The target was a Nudix hydrolase domain-containing protein from the Bacteroidota/Chlorobiota group.

Target sequence: MQNMDLHSCKLIADVTVSKSDKVLLVKYTDNNKYDLQKGWFLPNDLLEFGEHPEDAVIRILKNQLGIENVKLTLGDVESFTSNDKSWHIVFHYKTNLSEDTDVVPEKEISETGWFELDSLPDAKEVAHHGWALFTIKTLLK

Starting minibinder sequence: RPPRPFTEDELRKVAKALARHFGLPVEEAMAVGREVGATERDSYSPLLAHIVALEARAEEKARRQ

Here is the predicted structure of the unmutated complex.
């Protein structure tokens, strides 16, 4: 039985990708990694050991979506303790793609969607009770 | 590959989140983060070094109470 300690922290990065006033959301093919959550997510992953959160976002964009060579801005850092007592730190990045940049979903991604800020999906369709919607509104206000 | 230091603006966002978790003043978390970022010994992962340093500060303050 593993004890919780103060060094046990889930470090996560996500990224709000904009293009032509729309934001990108994704669905993942494997829900085990995401607490069996279903629906729309911001592209995200855990940080690897010692990885800078911006490098994690570079890796996320390349490996999940085939996107490279973008300018990233750290928009917010969130910290919370979940119901299972695990501590989370989430680095919320943002980037804006040129009109000519295409997204190439890789194996991990089952679906992509581009949504206008005034027509985002209902919270029930977004993982973690609409968490991404709050993040989008915070970063793109 | 050594991670790059956070800018002051980035560090404030990080320090605010860490300070909230550990129950420490934001300006103390900032000061620790600047010190850790300046130290070459921890160039592998300044973020982890910042977290560990603040945890130690929080544990020390808890013992005094």
């Amino acid at each position: 039985m593993q004890n919780m300690d103060l060094h046990s922290c889930k470090l996560i990065a996500d990224v709000t990708v904009s293009k032509s006033d729309k934001v990108l959301l994704v669905k993942y093919t494997d829900n085990n990694k995401y607490d069996l959550q279903k629906g729309w997510f911001l592209p995200n992953d855990l940080l690897e050991f010692g990885e800078h959160p911006e490098d994690a976002v570079i890796r996320i964009l390349k490996n999940q979506l085939g996107i490279e060579n973008v300018k990233l801005t750290l928009g917010d850092v969130e910290s919370f303790t979940s119901n299972d007592k695990s501590w989370h730190i989430v680095f919320h990045y943002k980037t804006n793609l040129s009109e000519d940049t295409d997204v190439v979903p890789e194996k991990e991604i089952s679906e992509t969607g581009w949504f206008e800020l005034d027509s985002l999906p209902d919270a029930k369709e977004v993982a973690h009770h609409g968490w991404a919607l709050f993040t989008i509104k915070t970063l793109l206000k | 590959r050594p991670p790059r230091p956070f800018t002051e603006d980035e560090l404030r966002k990080v320090a605010k989140a860490l300070a909230r978790h550990f129950g420490l003043p934001v300006e103390e978390a900032m000061a620790v983060g600047r010190e850790v970022g300046a130290t070459e010994r921890d160039s592998y992962s300044p973020l982890l070094a910042h977290i560990v340093a603040l945890e130690a500060r929080a544990e020390e303050k808890a013992r005094r109470q």

All structures and binding effects described here were predicted by computation, and none was measured experimentally.

The first mutant combined A17V and H50L. Binder A17, in helix 1, rested on target V77, while H50, in helix 3, had no steady partner. The mutant scored above the starting design and became the baseline. V17 reached target S79 and I89 as well as V77, and L50 stayed off the target. Binder R20 and S45 gained hydrogen bonds to target S79 and the G50 backbone, respectively, although binder H21 lost its bond to target W87. Valine probably filled the space better, but H50L may also have contributed.

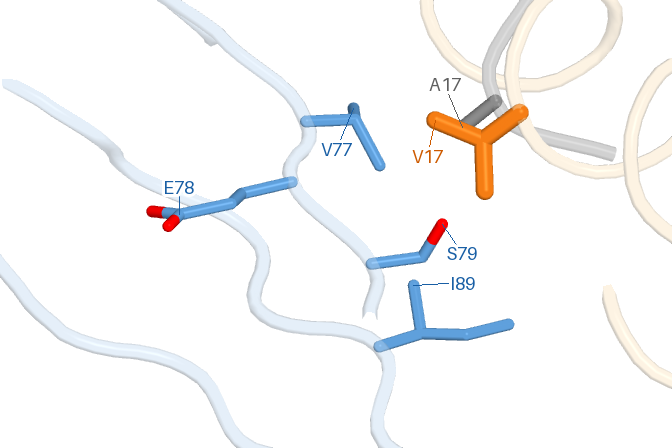
A17V beside target V77, S79 and I89, with the old side chain gray, the new one orange and target residues blue. Each close-up shows one of several predicted models, with close polar atoms joined by dashes; the text goes by what most predictions agree on, which may be fewer bonds.

R4N replaced a loop arginine that lay against target H52 and E54, with a backbone hydrogen bond to the former and a salt bridge to the latter. Predicted binding was weaker, and the change was dropped. N4 only grazed H52, suggesting that arginine's reach and charge mattered.

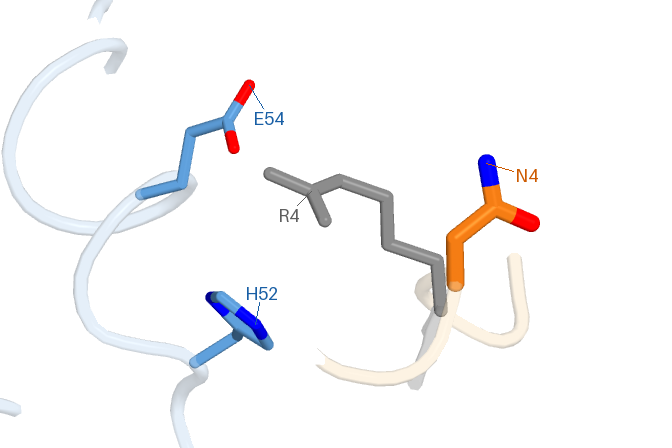
R4N beside target H52 and E54.

V17A shortened the valine on target V77, S79 and I89, while E55R reversed a helix 3 charge near target D5. The pair scored below the baseline. A17 retained only V77, and R55 merely brushed target M4, D5 and L6. Lost packing may have outweighed any relief of charge repulsion.

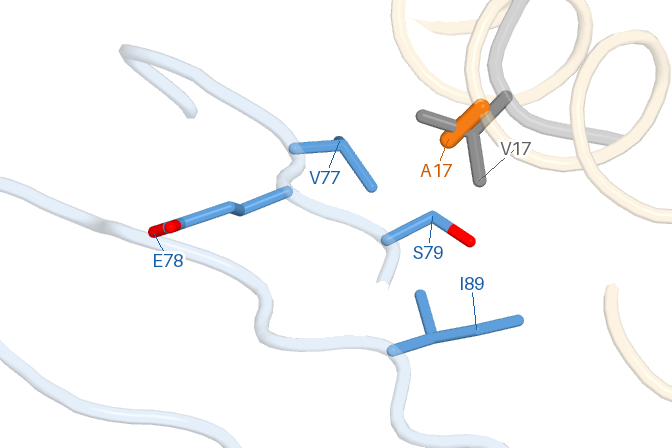
V17A beside target V77, S79 and I89.

L18K and F22L changed two helix 1 residues that leaned on target W87. Together they were predicted to be severely damaging. The binder could no longer be placed reliably, so its new contacts were unknown. The tryptophan's broad ring plausibly needed nonpolar cover, which a lysine and a smaller leucine would supply poorly.

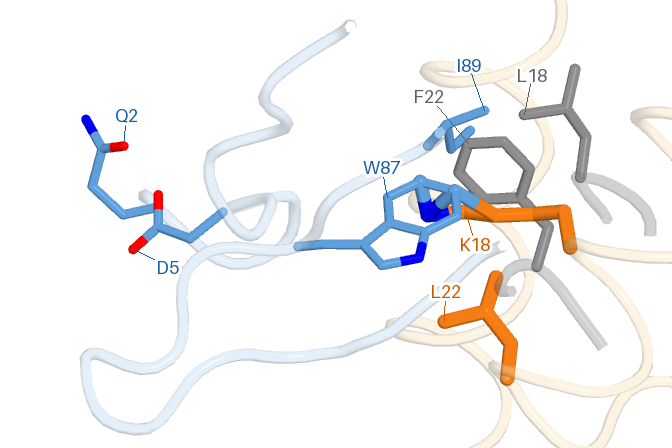
L18K and F22L near target W87 and I89.

K13L was paired with E55R. Binder K13, in helix 1, lay along the target strand from L74 to V77, and E55 sat near target D5. This mutant was predicted to bind more weakly than the baseline. L13 lost target G75, and R55 found no steady partner. Binder K16 gained a salt bridge to target D76, apparently too little to offset losses that included the bond from binder R20 to target S79.

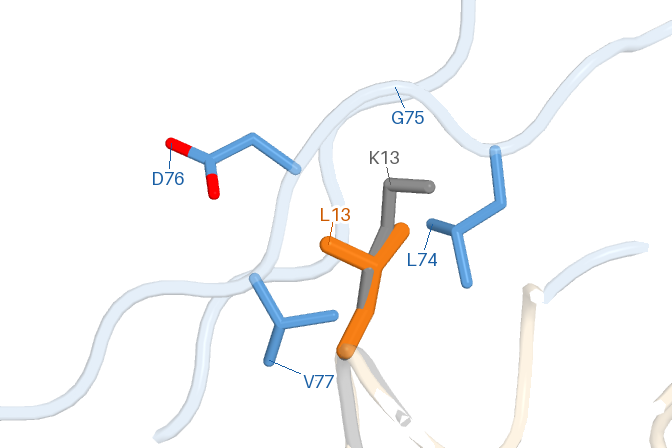
K13L along target L74 to V77.

F6Q replaced the loop phenylalanine on target H52 and P53, and E55L removed the acid near target D5. The result scored far below the baseline. The binder shifted, and although L55 met target L6, Q6 held no contact and binder L47 left target F91. Losing an aromatic anchor was a likely cause, though it was not tested alone.

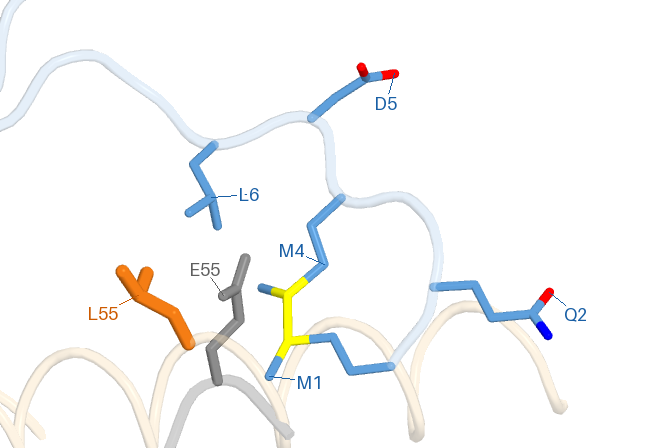
E55L near target M4, D5 and L6.

V14F enlarged a helix 1 residue lightly touching target L74, V77 and F91, while L48Y enlarged a helix 3 residue on target F49. Predicted binding was much weaker. F14 pressed on those same neighbors and Y48 added target L6, but contacts elsewhere disappeared, including the salt bridge from binder R1 to target D55. The extra bulk may have disturbed the surrounding fit.

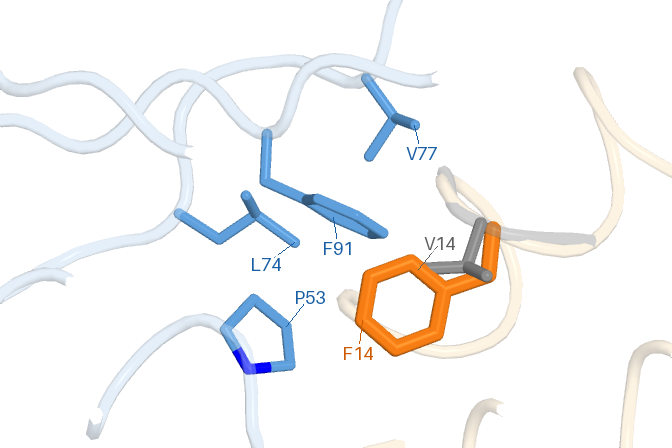
V14F among target L74, V77 and F91.

E10L and K13I both altered helix 1, where E10 touched target L74 near the like-charged E54, and K13 spanned target L74 to V77. The mutant scored far below the baseline. In a shifted pose, L10 met target H52, P53 and F91, I13 kept only target V77, and the hydrogen bonds to target S79 and G50 vanished. The new hydrophobic surface perhaps drew the binder into a poorer position.

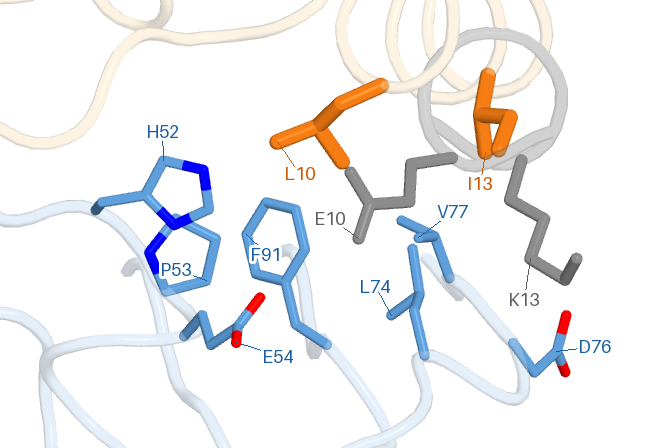
E10L and K13I near target H52, P53, V77 and F91.

H21R changed a helix 1 residue on target W87, and L24F changed a loop residue with no steady target contact. The pair was predicted to be advantageous and became the baseline. R21 still lay on W87, F24 remained off the target, and binder S45 formed a backbone-to-backbone hydrogen bond with target G50. Arginine can pair well with an aromatic ring, and F24 might have adjusted the binder's own packing, but their effects were not separated.

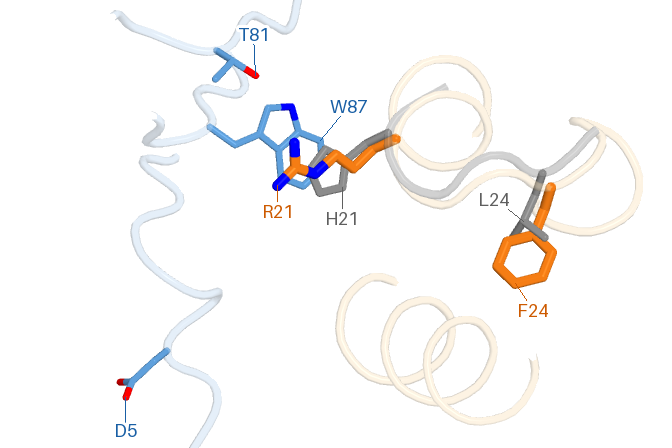
H21R and L24F with target D5, T81 and W87.

F6Y added a hydroxyl to the ring on target H52 and P53, while E10Q neutralized the acid beside target L74 and E54. This combination was predicted to be strongly damaging. Q10 kept L74, but Y6 lost P53, and binder S45 lost its backbone bond to target G50. The site may have been ill suited to a more polar ring, although E10Q could have shared the blame.

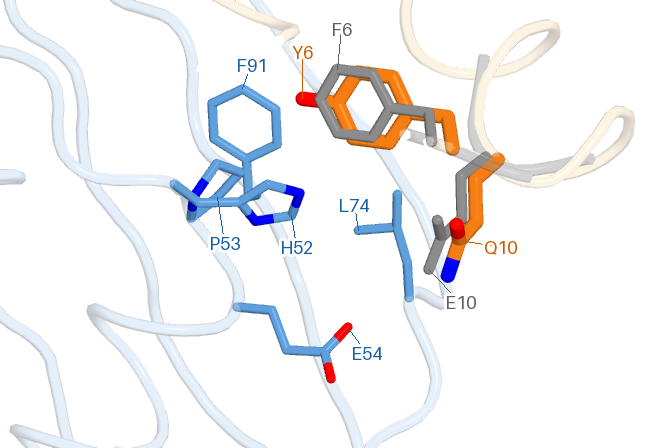
F6Y and E10Q near target H52, P53, E54 and L74.

P5K, in the opening loop, and G37S, in helix 2, replaced residues without steady target contacts. The mutant was predicted to bind more tightly, and both changes were carried forward. K5 skimmed target H52, S37 made no contact, and binder R4 settled against target D55. These small differences did not clearly explain the gain.

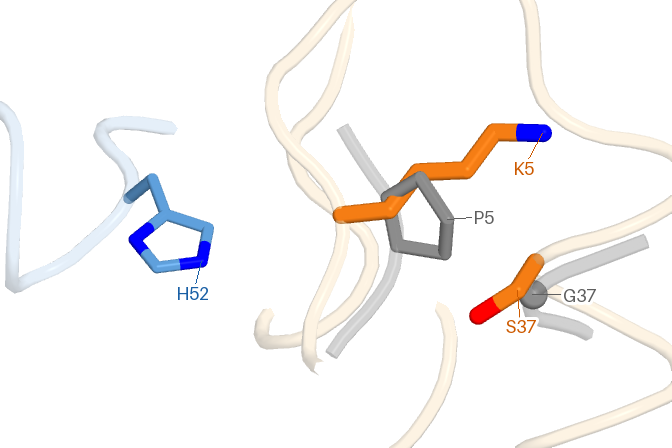
P5K and G37S with target H52.

V52I lengthened a helix 3 residue that had no steady partner on the target. It scored about level with the baseline and was not kept. I52 just reached target L6, presumably too lightly to matter.

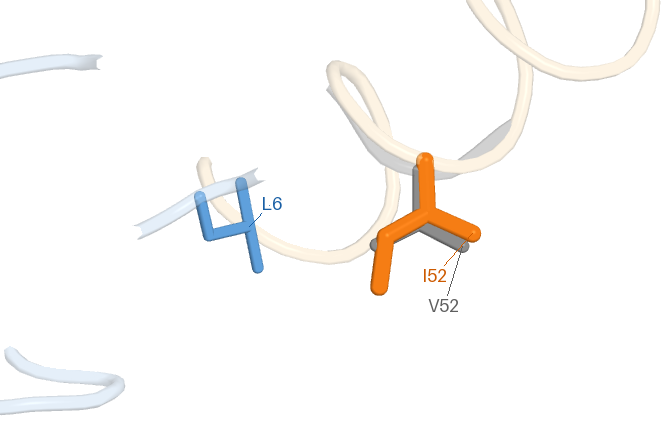
V52I beside target L6.

P46I replaced the helix 3 proline resting on target H52. The change was predicted to be tolerated, without gain, so the baseline stood. I46 left the target and the pose shifted. Binder F6 traded target H52 for F91, and binder R1 formed a salt bridge with target D55, while binder V17 lost target I89. Gains and losses seemed to cancel.

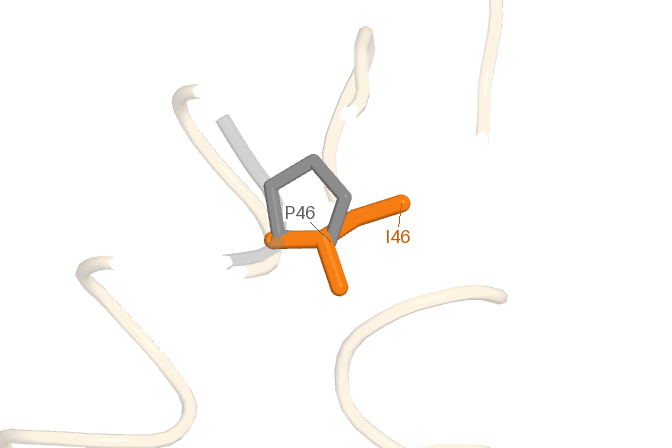
P46I, with the old binder overlaid on the new pose.

T39L, in helix 2, accompanied V52I; neither original residue steadily touched the target. Predicted binding was essentially unchanged, and neither change was retained. L39 stayed clear of the target and I52 again grazed target L6, adding little to the interface.

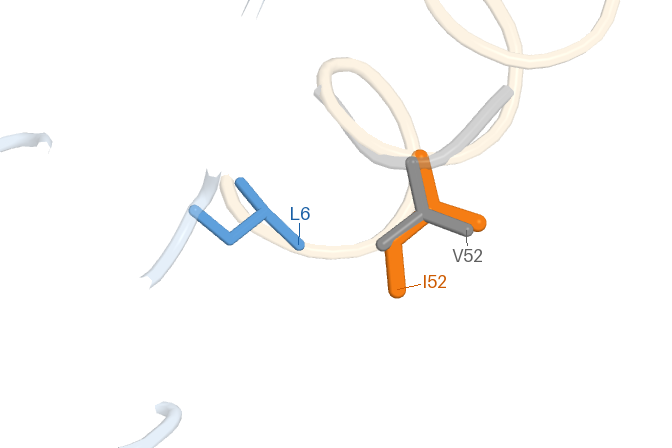
V52I near target L6.

V14I enlarged the valine that brushed target V77 and F91, and P46R replaced the proline on target H52. The mutant scored far below the baseline. I14 lay against F91, R46 had no steady partner, and binder S45 lost its hold on target G50 and H52. Crowding at position 14 would fit the V14F mutant too, but both carried a second change.

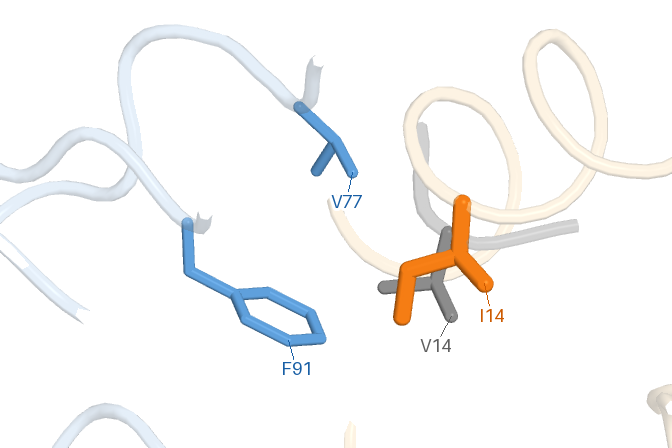
V14I beside target V77 and F91.

P46I and V52I together replaced the proline on target H52 and the valine lacking a steady contact. They were predicted to be tolerated but no better, leaving the baseline in place. The pose shifted, I46 lost H52, and I52 rested on target L6. As with P46I alone, binder F6 moved onto target F91, in an apparently even exchange.

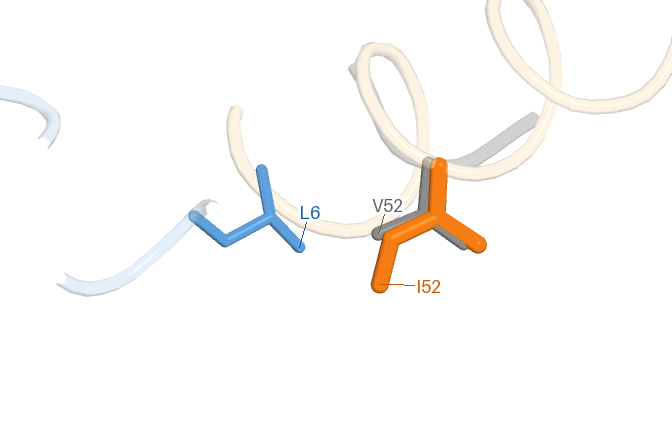
V52I beside target L6, with the old binder overlaid on the new pose.

P46T put a small polar residue in place of the proline on target H52. It scored above the baseline and was adopted. T46 itself had no steady target contact, but the pose shifted: binder F6 and V14 both lay on target F91, and binder E10 hydrogen-bonded to H52. Because P46I had also moved F6 without benefit, the E10 and V14 contacts were the likelier source of this indirect gain.

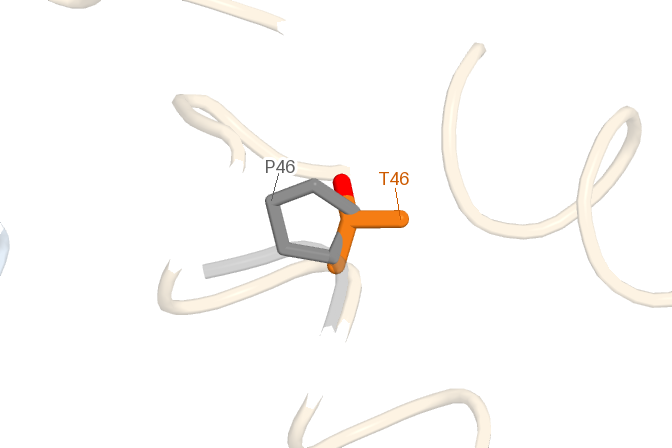
P46T, with the old binder overlaid on the new pose.

K5D reversed the charge of the lysine skimming target H52, and F6R replaced the ring on target P53 and F91. The pair was predicted to be severely damaging and was rejected. No dependable bound arrangement emerged. A charge was probably unwelcome on that nonpolar patch, and the new aspartate may have been repelled by target E54 and D55.

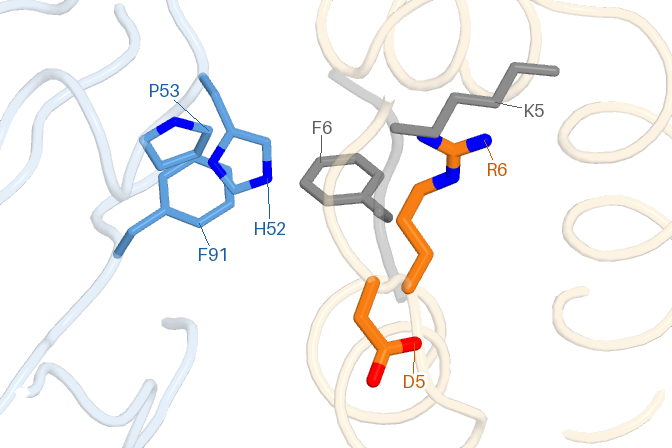
K5D and F6R near target H52, P53 and F91.

The best design was the P46T mutant, which also carried P5K, A17V, H21R, L24F, G37S and H50L. It scored far above the starting design, and its interface was predicted with confidence.

Final sequence: RPPRKFTEDELRKVAKVLARRFGFPVEEAMAVGREVSATERDSYSTLLALIVALEARAEEKARRQ

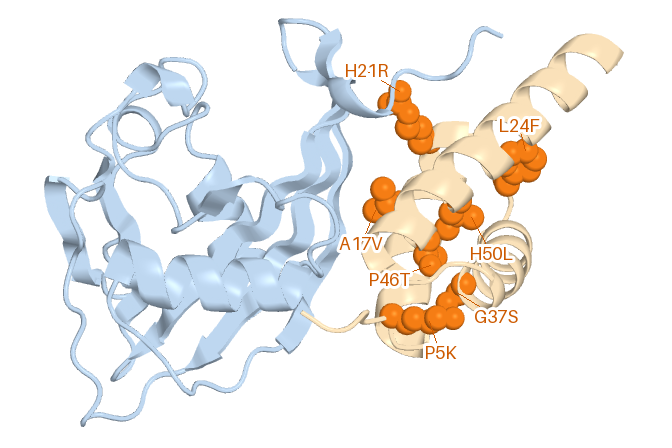
The final complex, with the target pale blue, the binder pale orange and side chains that differ from the start as orange spheres.

Overall, the predictions favored a binder that covered the target's nonpolar strand residues with closely fitted side chains. On the binder, that meant phenylalanine at 6 against target P53 and F91, valine at 14 against target F91, and valine at 17 over target V77. Binder L18, R21, F22 and I51 surrounded target W87, while binder Y44 and L47 covered target L11. At the polar edge, the favored design had arginines at 1 and 4 facing the target's acidic E54 and D55 patch, glutamate at 10 bonded to target H52, and lysine at 13 along the target strand at L74. Threonine was preferred at binder position 46, apparently for its effect on the pose.

The predictions argued against shortening binder R4 to asparagine. On the less certain evidence of paired changes, they also disfavored polar or charged replacements for binder F6, extra bulk at 14, hydrophobic replacements at 10 and 13, and weakening the nonpolar cover that positions 18 and 22 gave target W87.